A cysteine one residue from the C terminus marked the binding site on the target, tRNA 2-thiouridine synthesizing protein E from Desulfobulbaceae. All structures and binding effects described here were predicted computationally, and none was measured.

Target sequence: MATIEHNGKSYEVDEDGFLLNGSESWDDNWVSYVKGVEGIGDLTEEHKKVIDALQEYYKKNGIAPMVRILSKTTGFPLKRIYELFPSGPGKGACKMAGLPKPTGCV

Starting 77-residue minibinder: QNYSEKYLDRLAKRLVKKMAEFSINMVRDLAEMTNLGYQYDFAVNILEMFEVDITDEDDIKFLAIQLKKHAKKYLAQ

In silico complex, binder last:
Amino acid sequence: MATIEHNGKSYEVDEDGFLLNGSESWDDNWVSYVKGVEGIGDLTEEHKKVIDALQEYYKKNGIAPMVRILSKTTGFPLKRIYELFPSGPGKGACKMAGLPKPTGCV
Amino acid sequence: QNYSEKYLDRLAKRLVKKMAEFSINMVRDLAEMTNLGYQYDFAVNILEMFEVDITDEDDIKFLAIQLKKHAKKYLAQ
């Protein structure tokens, strides 16, 4: 467990930088932090759509969606997801969405 | 099964090289997968991305295994 600070707010993260209390602490400031560390430029409505889809699926199912489900839900092919989140749907998009690190169960 | 294992192995090697030209992180994600269902799901998306017309479930399962194998080899060089 580690702590990071961004714009005066502290967040508890795991050893890979994933938010530990996402249901409680996730906010626009967290999104801004991940945008910076991932080197993502302007956040667009497409980015928001991916984040919303991840959060909704996780809330319902307790796990992150597989890439095919994410792609169908957003309408974005795999290539586009990697363009939006260069670190990929797991290390990039799930992290920004405030979900725990995806595990081998997915 | 519609394709030989040799063909699918060579295809997997070629696809990993194409993935690496697009995004090294895609290759890294593939190499790190430990769940066969997720590997299968990723393989289906890779086939769609590169417009490869393989639909047989057994062929896709074998390809998914070869994709991870070649991703790991690619990163080790």

Initially, binder F22, M26 and F42 surrounded target Y82, while binder D29 and E32 paired with target K91. Binder Y38 and D41 met target M66, and D41 also hydrogen-bonded to the adjoining backbone. Each candidate was made from, and compared with, the parent sequence, meaning the best design at that point.

## Candidate 1

Predicted binding strength for the F42→M, F50→Y variant was higher than for the parent sequence. In helix 3, M42 kept target L78 but gave up V67 and Y82, while binder N45 gained target R68. Neither residue at position 50 made steady contact. Flexible methionine may have let the helix settle, although the mutations were not separated. Both were carried forward.

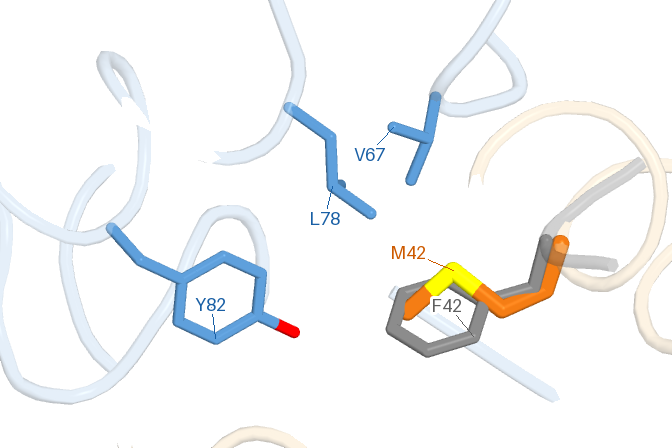
F42→M beside target V67, L78 and Y82, with the old side chain gray, the new one orange and target residues blue. The close-ups each come from a single predicted structure, whose polar contacts are dashed; only those that persist from model to model count as bonds in the text.

## Candidate 2

The Y38→W variant's modelled affinity exceeded that of the parent sequence. In the parent, this helix 3 tyrosine touched only target M66; tryptophan reached P65 and C105 as well. Bridging the M66 loop and the target's tail plausibly explained the gain, and W38 was retained.

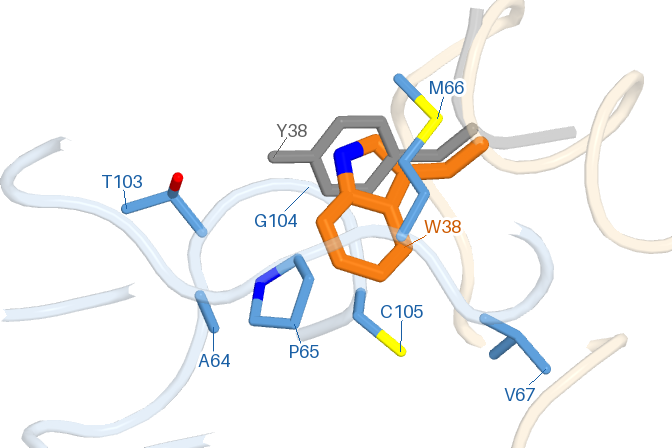
Y38→W with target P65, M66 and C105.

## Candidate 3

With E32→N, computed binding came out about equal to the parent sequence. The neutral amide in helix 2 only grazed target G104 and V106, and the salt bridges from binder positions 32 and 29 to target K91 both disappeared, suggesting that they contributed little. E32 was kept.

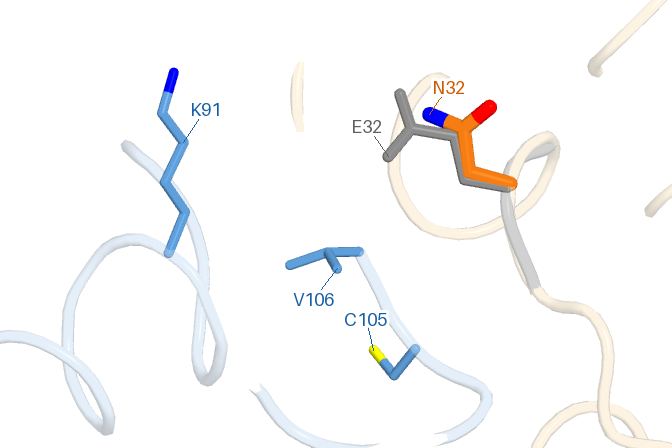
E32→N with target K91, C105 and V106.

## Candidate 4

Predicted binding for the F22→R, N25→E, W38→H variant fell far below that of the parent sequence. The original residues had engaged the target's Y82 helix, P86 backbone and M66 loop, respectively. The variant could not be placed reliably on the target, so no new contacts were available to explain the loss.

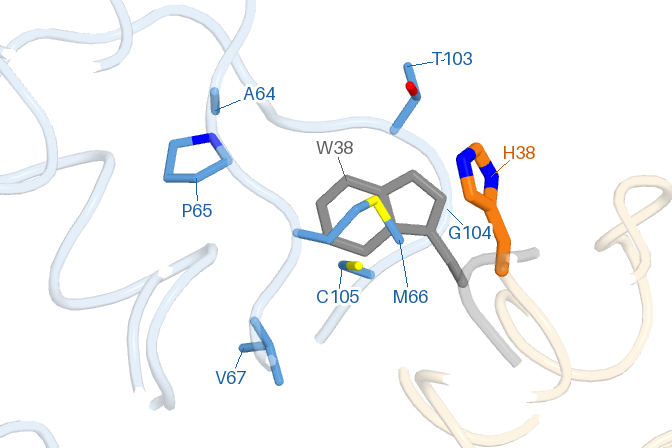
W38→H with target P65, M66 and C105.

## Candidate 5

The M26→F, R28→K, N35→Y variant's expected affinity was far lower than the parent's. F26 still met target L78 and Y82, K28 remained marginal to target K91, and Y35 added target M66. A rigid ring may have fitted poorly at position 26 in helix 2, but the contacts did not account for the decline.

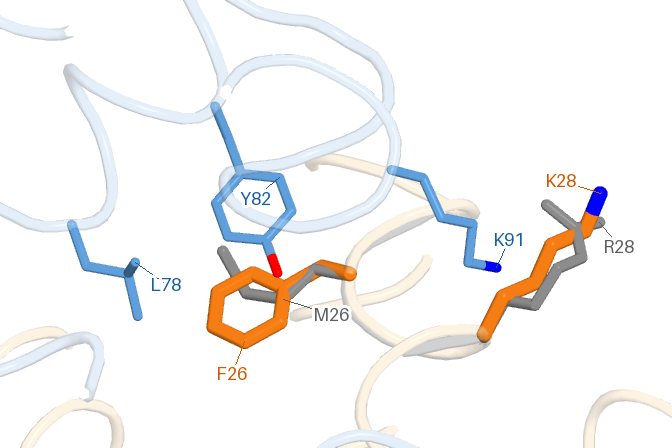
M26→F and R28→K with target L78, Y82 and K91.

## Candidate 6

With M33→L, N35→F and N45→D, modelled binding came out weaker than for the parent sequence. Both loop positions kept their partners. D45 formed a salt bridge with target R68 but left V67, while binder D41 lost its hydrogen bonds to both residues' backbones and W38 lost target P65. The new charge pair apparently did not compensate.

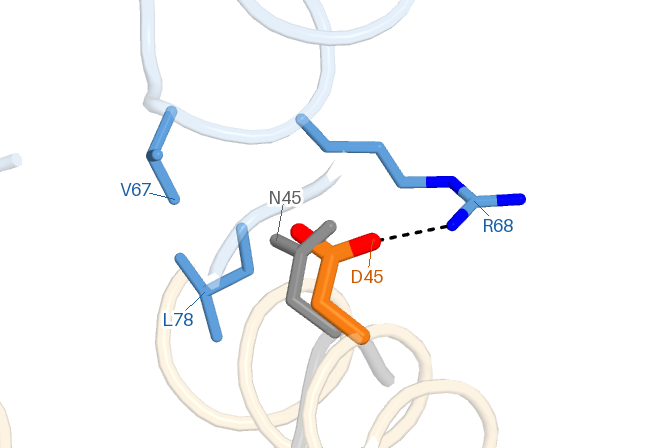
N45→D with target V67, R68 and L78.

## Candidate 7

Binding strength for the F22→V, N35→V, V44→D variant was predicted to be lower than for the parent sequence. From helix 1, F22 had spanned target K79, Y82 and E83; the shorter valine reached only K79. V35 kept target G104, and D44 paired with target R68. Reduced coverage of the target helix was a plausible, unisolated cause.

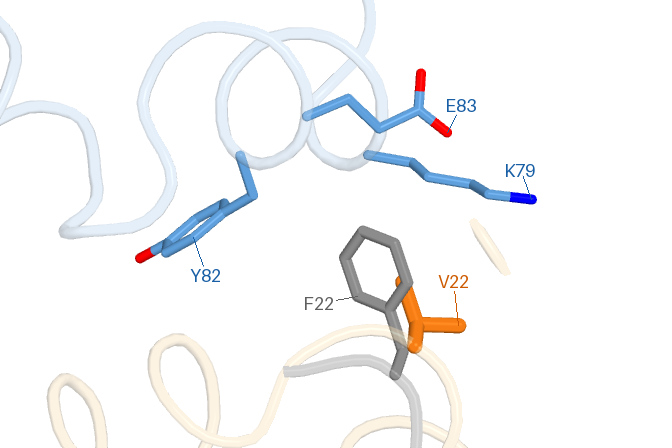
F22→V with target K79, Y82 and E83.

## Candidate 8

The M33→E variant's computed affinity was far below the parent's. This loop residue shifted from target C105 to G104, and binder W38 lost target P65, M66 and C105. A charge in place of the nonpolar methionine probably disrupted the packing around the cysteine.

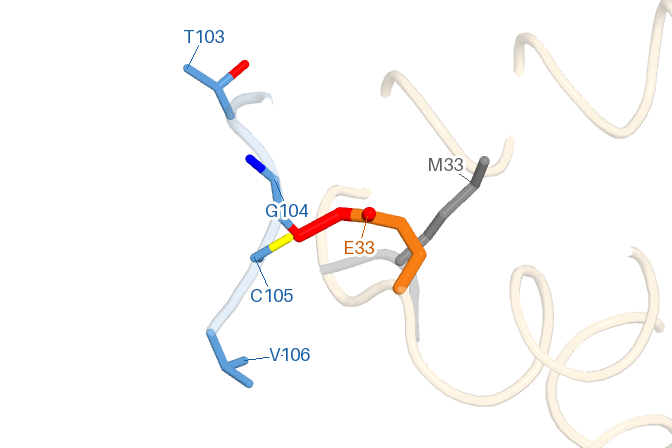
M33→E with target G104 and C105.

## Candidate 9

With F22→M and N45→I, predicted binding came out weaker than for the parent sequence. I45 preserved the contacts with target V67, R68 and L78. M22, however, lost target Y82 and E83, and binder M49 lost target K79. As with valine, the pattern suggested that this surface suited a broad aromatic ring at position 22.

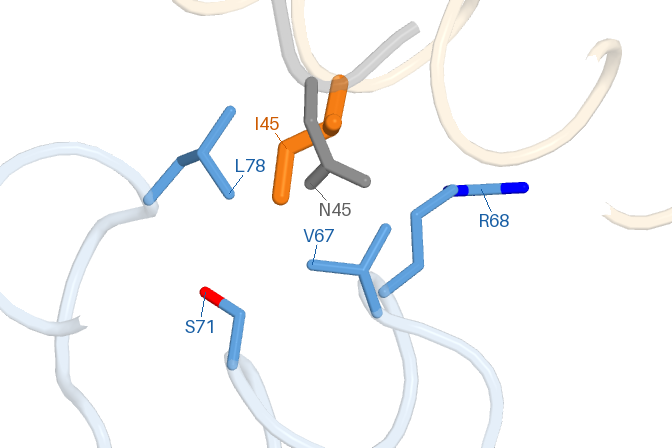
N45→I with target V67, R68 and L78.

## Candidate 10

Modelled binding strength for the T34→K variant was level with the parent sequence. Lysine only brushed target G104, losing the backbone-to-backbone hydrogen bond that threonine had made. That loop contact therefore appeared dispensable, and the parent was unchanged.

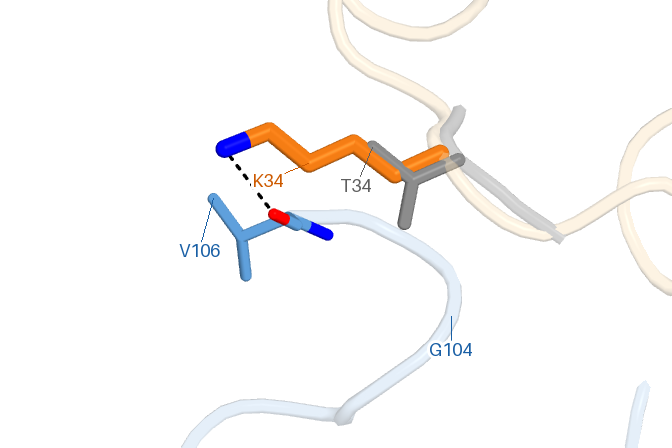
T34→K with target G104 and V106.

## Candidate 11

The T34→N variant's expected affinity was about the same as the parent's. Asparagine preserved the hydrogen bond to target G104, which involved only main-chain atoms and so did not require threonine's hydroxyl. T34 stayed.

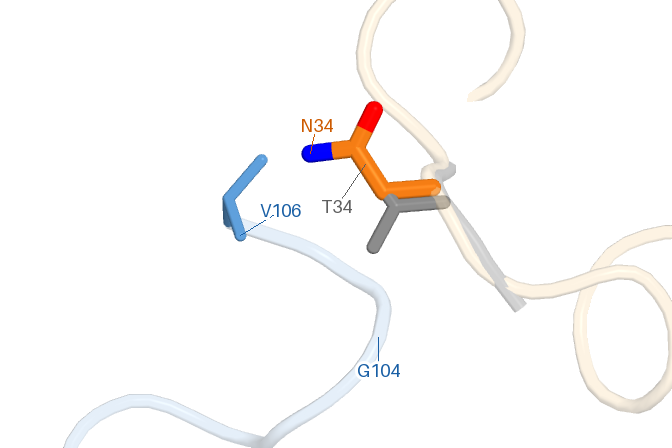
T34→N with target G104 and V106.

## Candidate 12

With G37→E, W38→Q and E57→K, computed binding came out stronger than for the parent sequence. E37 rested against target M66, which glycine had scarcely reached. Q38 gave up target P65 but contacted M66, G104 and C105 and hydrogen-bonded to the backbone of C105 and V106. Binder T34 lost its bond to target G104, and position 57 made no steady contact before or after. An amide plausibly suited the tail's exposed backbone, although no mutation was tested alone. All three were carried forward.

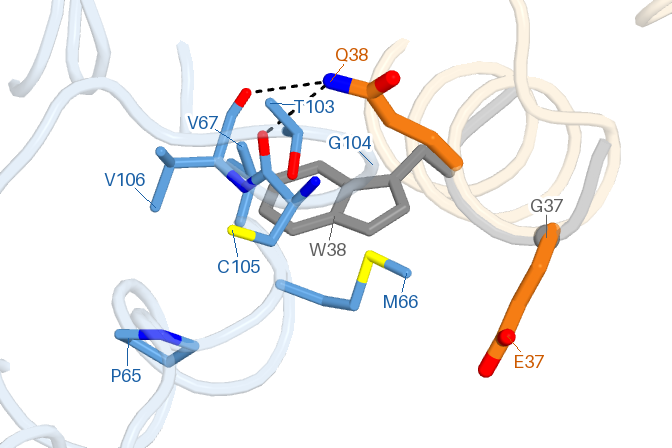
W38→Q and G37→E with target M66, G104, C105 and V106.

## Candidate 13

Predicted binding strength for the D41→I variant was far lower than for the new parent sequence. From helix 3, aspartate had hydrogen-bonded to the backbone of target V67 and R68. Isoleucine, whose side chain cannot do so, touched only M66, and binder Q38 lost packing against target M66 and C105. D41 thus seemed to anchor the surrounding interface.

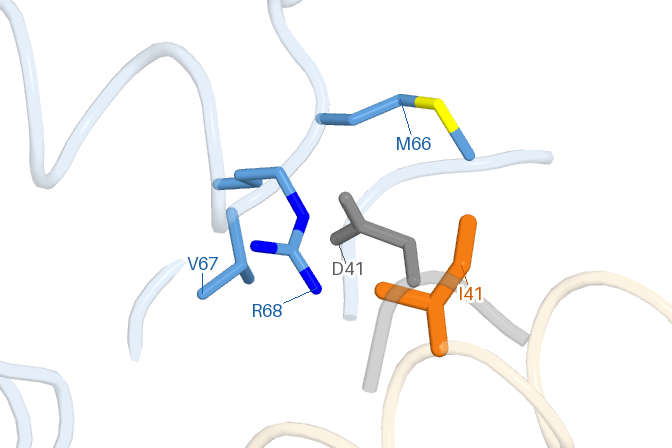
D41→I with target M66, V67 and R68.

## Candidate 14

The N25→Q, D41→Q variant's modelled affinity was far below the parent's. Q25 in helix 2 kept target S87 but lost the hydrogen bond to P86, while Q41 touched target R68 without either backbone bond. Polarity alone was apparently insufficient; the longer side chains may have misplaced their bonding groups.

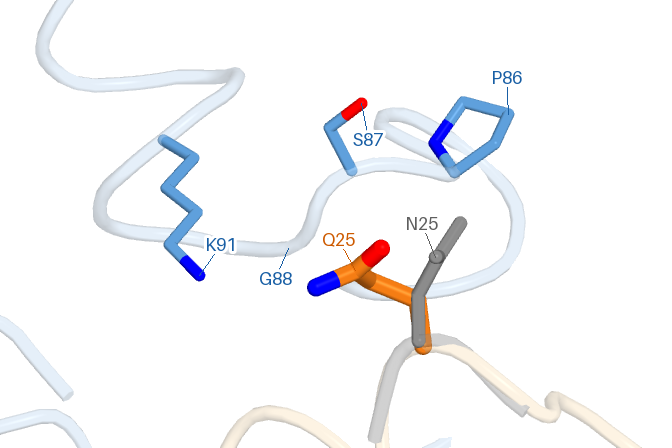
N25→Q with target P86 and S87.

## Candidate 15

With D41→P, computed binding came out far weaker than for the parent sequence. Proline touched only target R68 and lost both backbone hydrogen bonds; it may also have distorted helix 3. A new hydrogen bond from binder N45 to target R68 did not make up the difference.

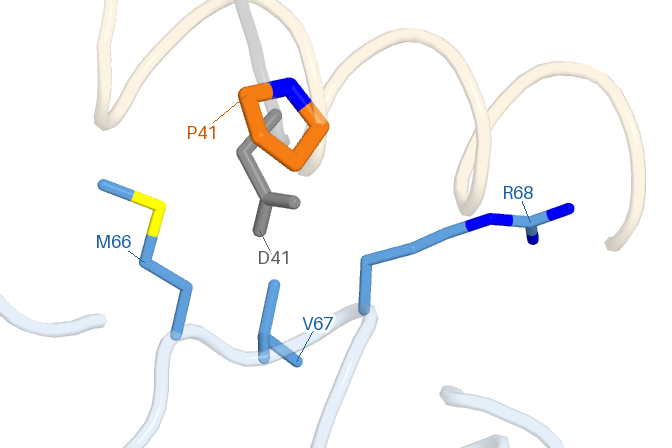
D41→P with target M66, V67 and R68.

## Candidate 16

Binding strength for the F22→D, D41→M, N45→F variant was predicted to be far lower than for the parent sequence. F45 added target V67 and S71, but D22 retained only target K79 and M41 only target M66. The extra packing was probably outweighed by losing both the aromatic contact and the backbone anchor.

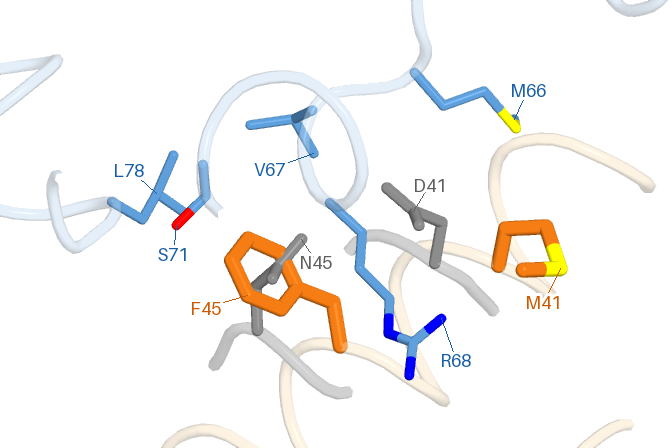
N45→F and D41→M with target M66, V67, R68, S71 and L78.

## Candidate 17

The E32→F variant's expected affinity was lower than the parent's. Phenylalanine lost the salt bridge to target K91 and only skimmed C105 and V106, while binder Q38 lost its hydrogen bond to target C105. Because asparagine had been tolerated here in an earlier parent, disturbance of the tail seemed a likelier cause than the missing charge.

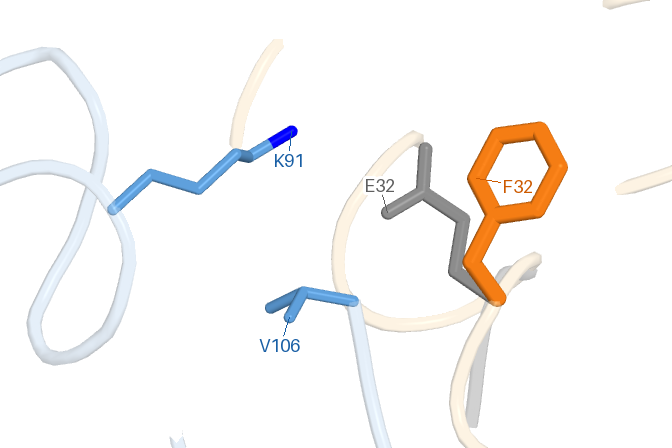
E32→F with target K91 and V106.

## Final design and target preferences

Candidate 12 was the best overall, with far stronger predicted binding than the starting design and a confidently modelled interface. It carried G37→E, Y38→Q (by way of W), F42→M, F50→Y and E57→K.

Final sequence: QNYSEKYLDRLAKRLVKKMAEFSINMVRDLAEMTNLEQQYDMAVNILEMYEVDITDKDDIKFLAIQLKKHAKKYLAQ

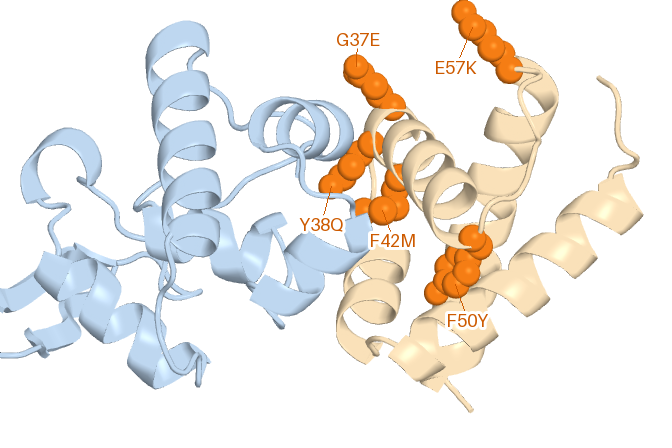
The final complex, with the target pale blue, the binder pale orange and side chains that differ from the start as orange spheres.

The predictions favored a binder that combined hydrogen bonds to the target's backbone with nonpolar packing. The clearest preference was a short carboxylate at binder position 41, facing target V67 and R68. The best design also placed glutamine at 38 against the C105 tail and asparagine at 25 against target P86. Nonpolar M33 was preferred near the cysteine, and F22, M26 and M42 covered the target's L78–E83 surface, although evidence for those three came from combined mutations.

Binder position 34 tolerated both polar replacements, and the salt bridges to target K91 appeared secondary. The predictions disfavored replacing D41, placing an acid at 33 or a bulky ring at 32, and every combination that removed the ring at 22.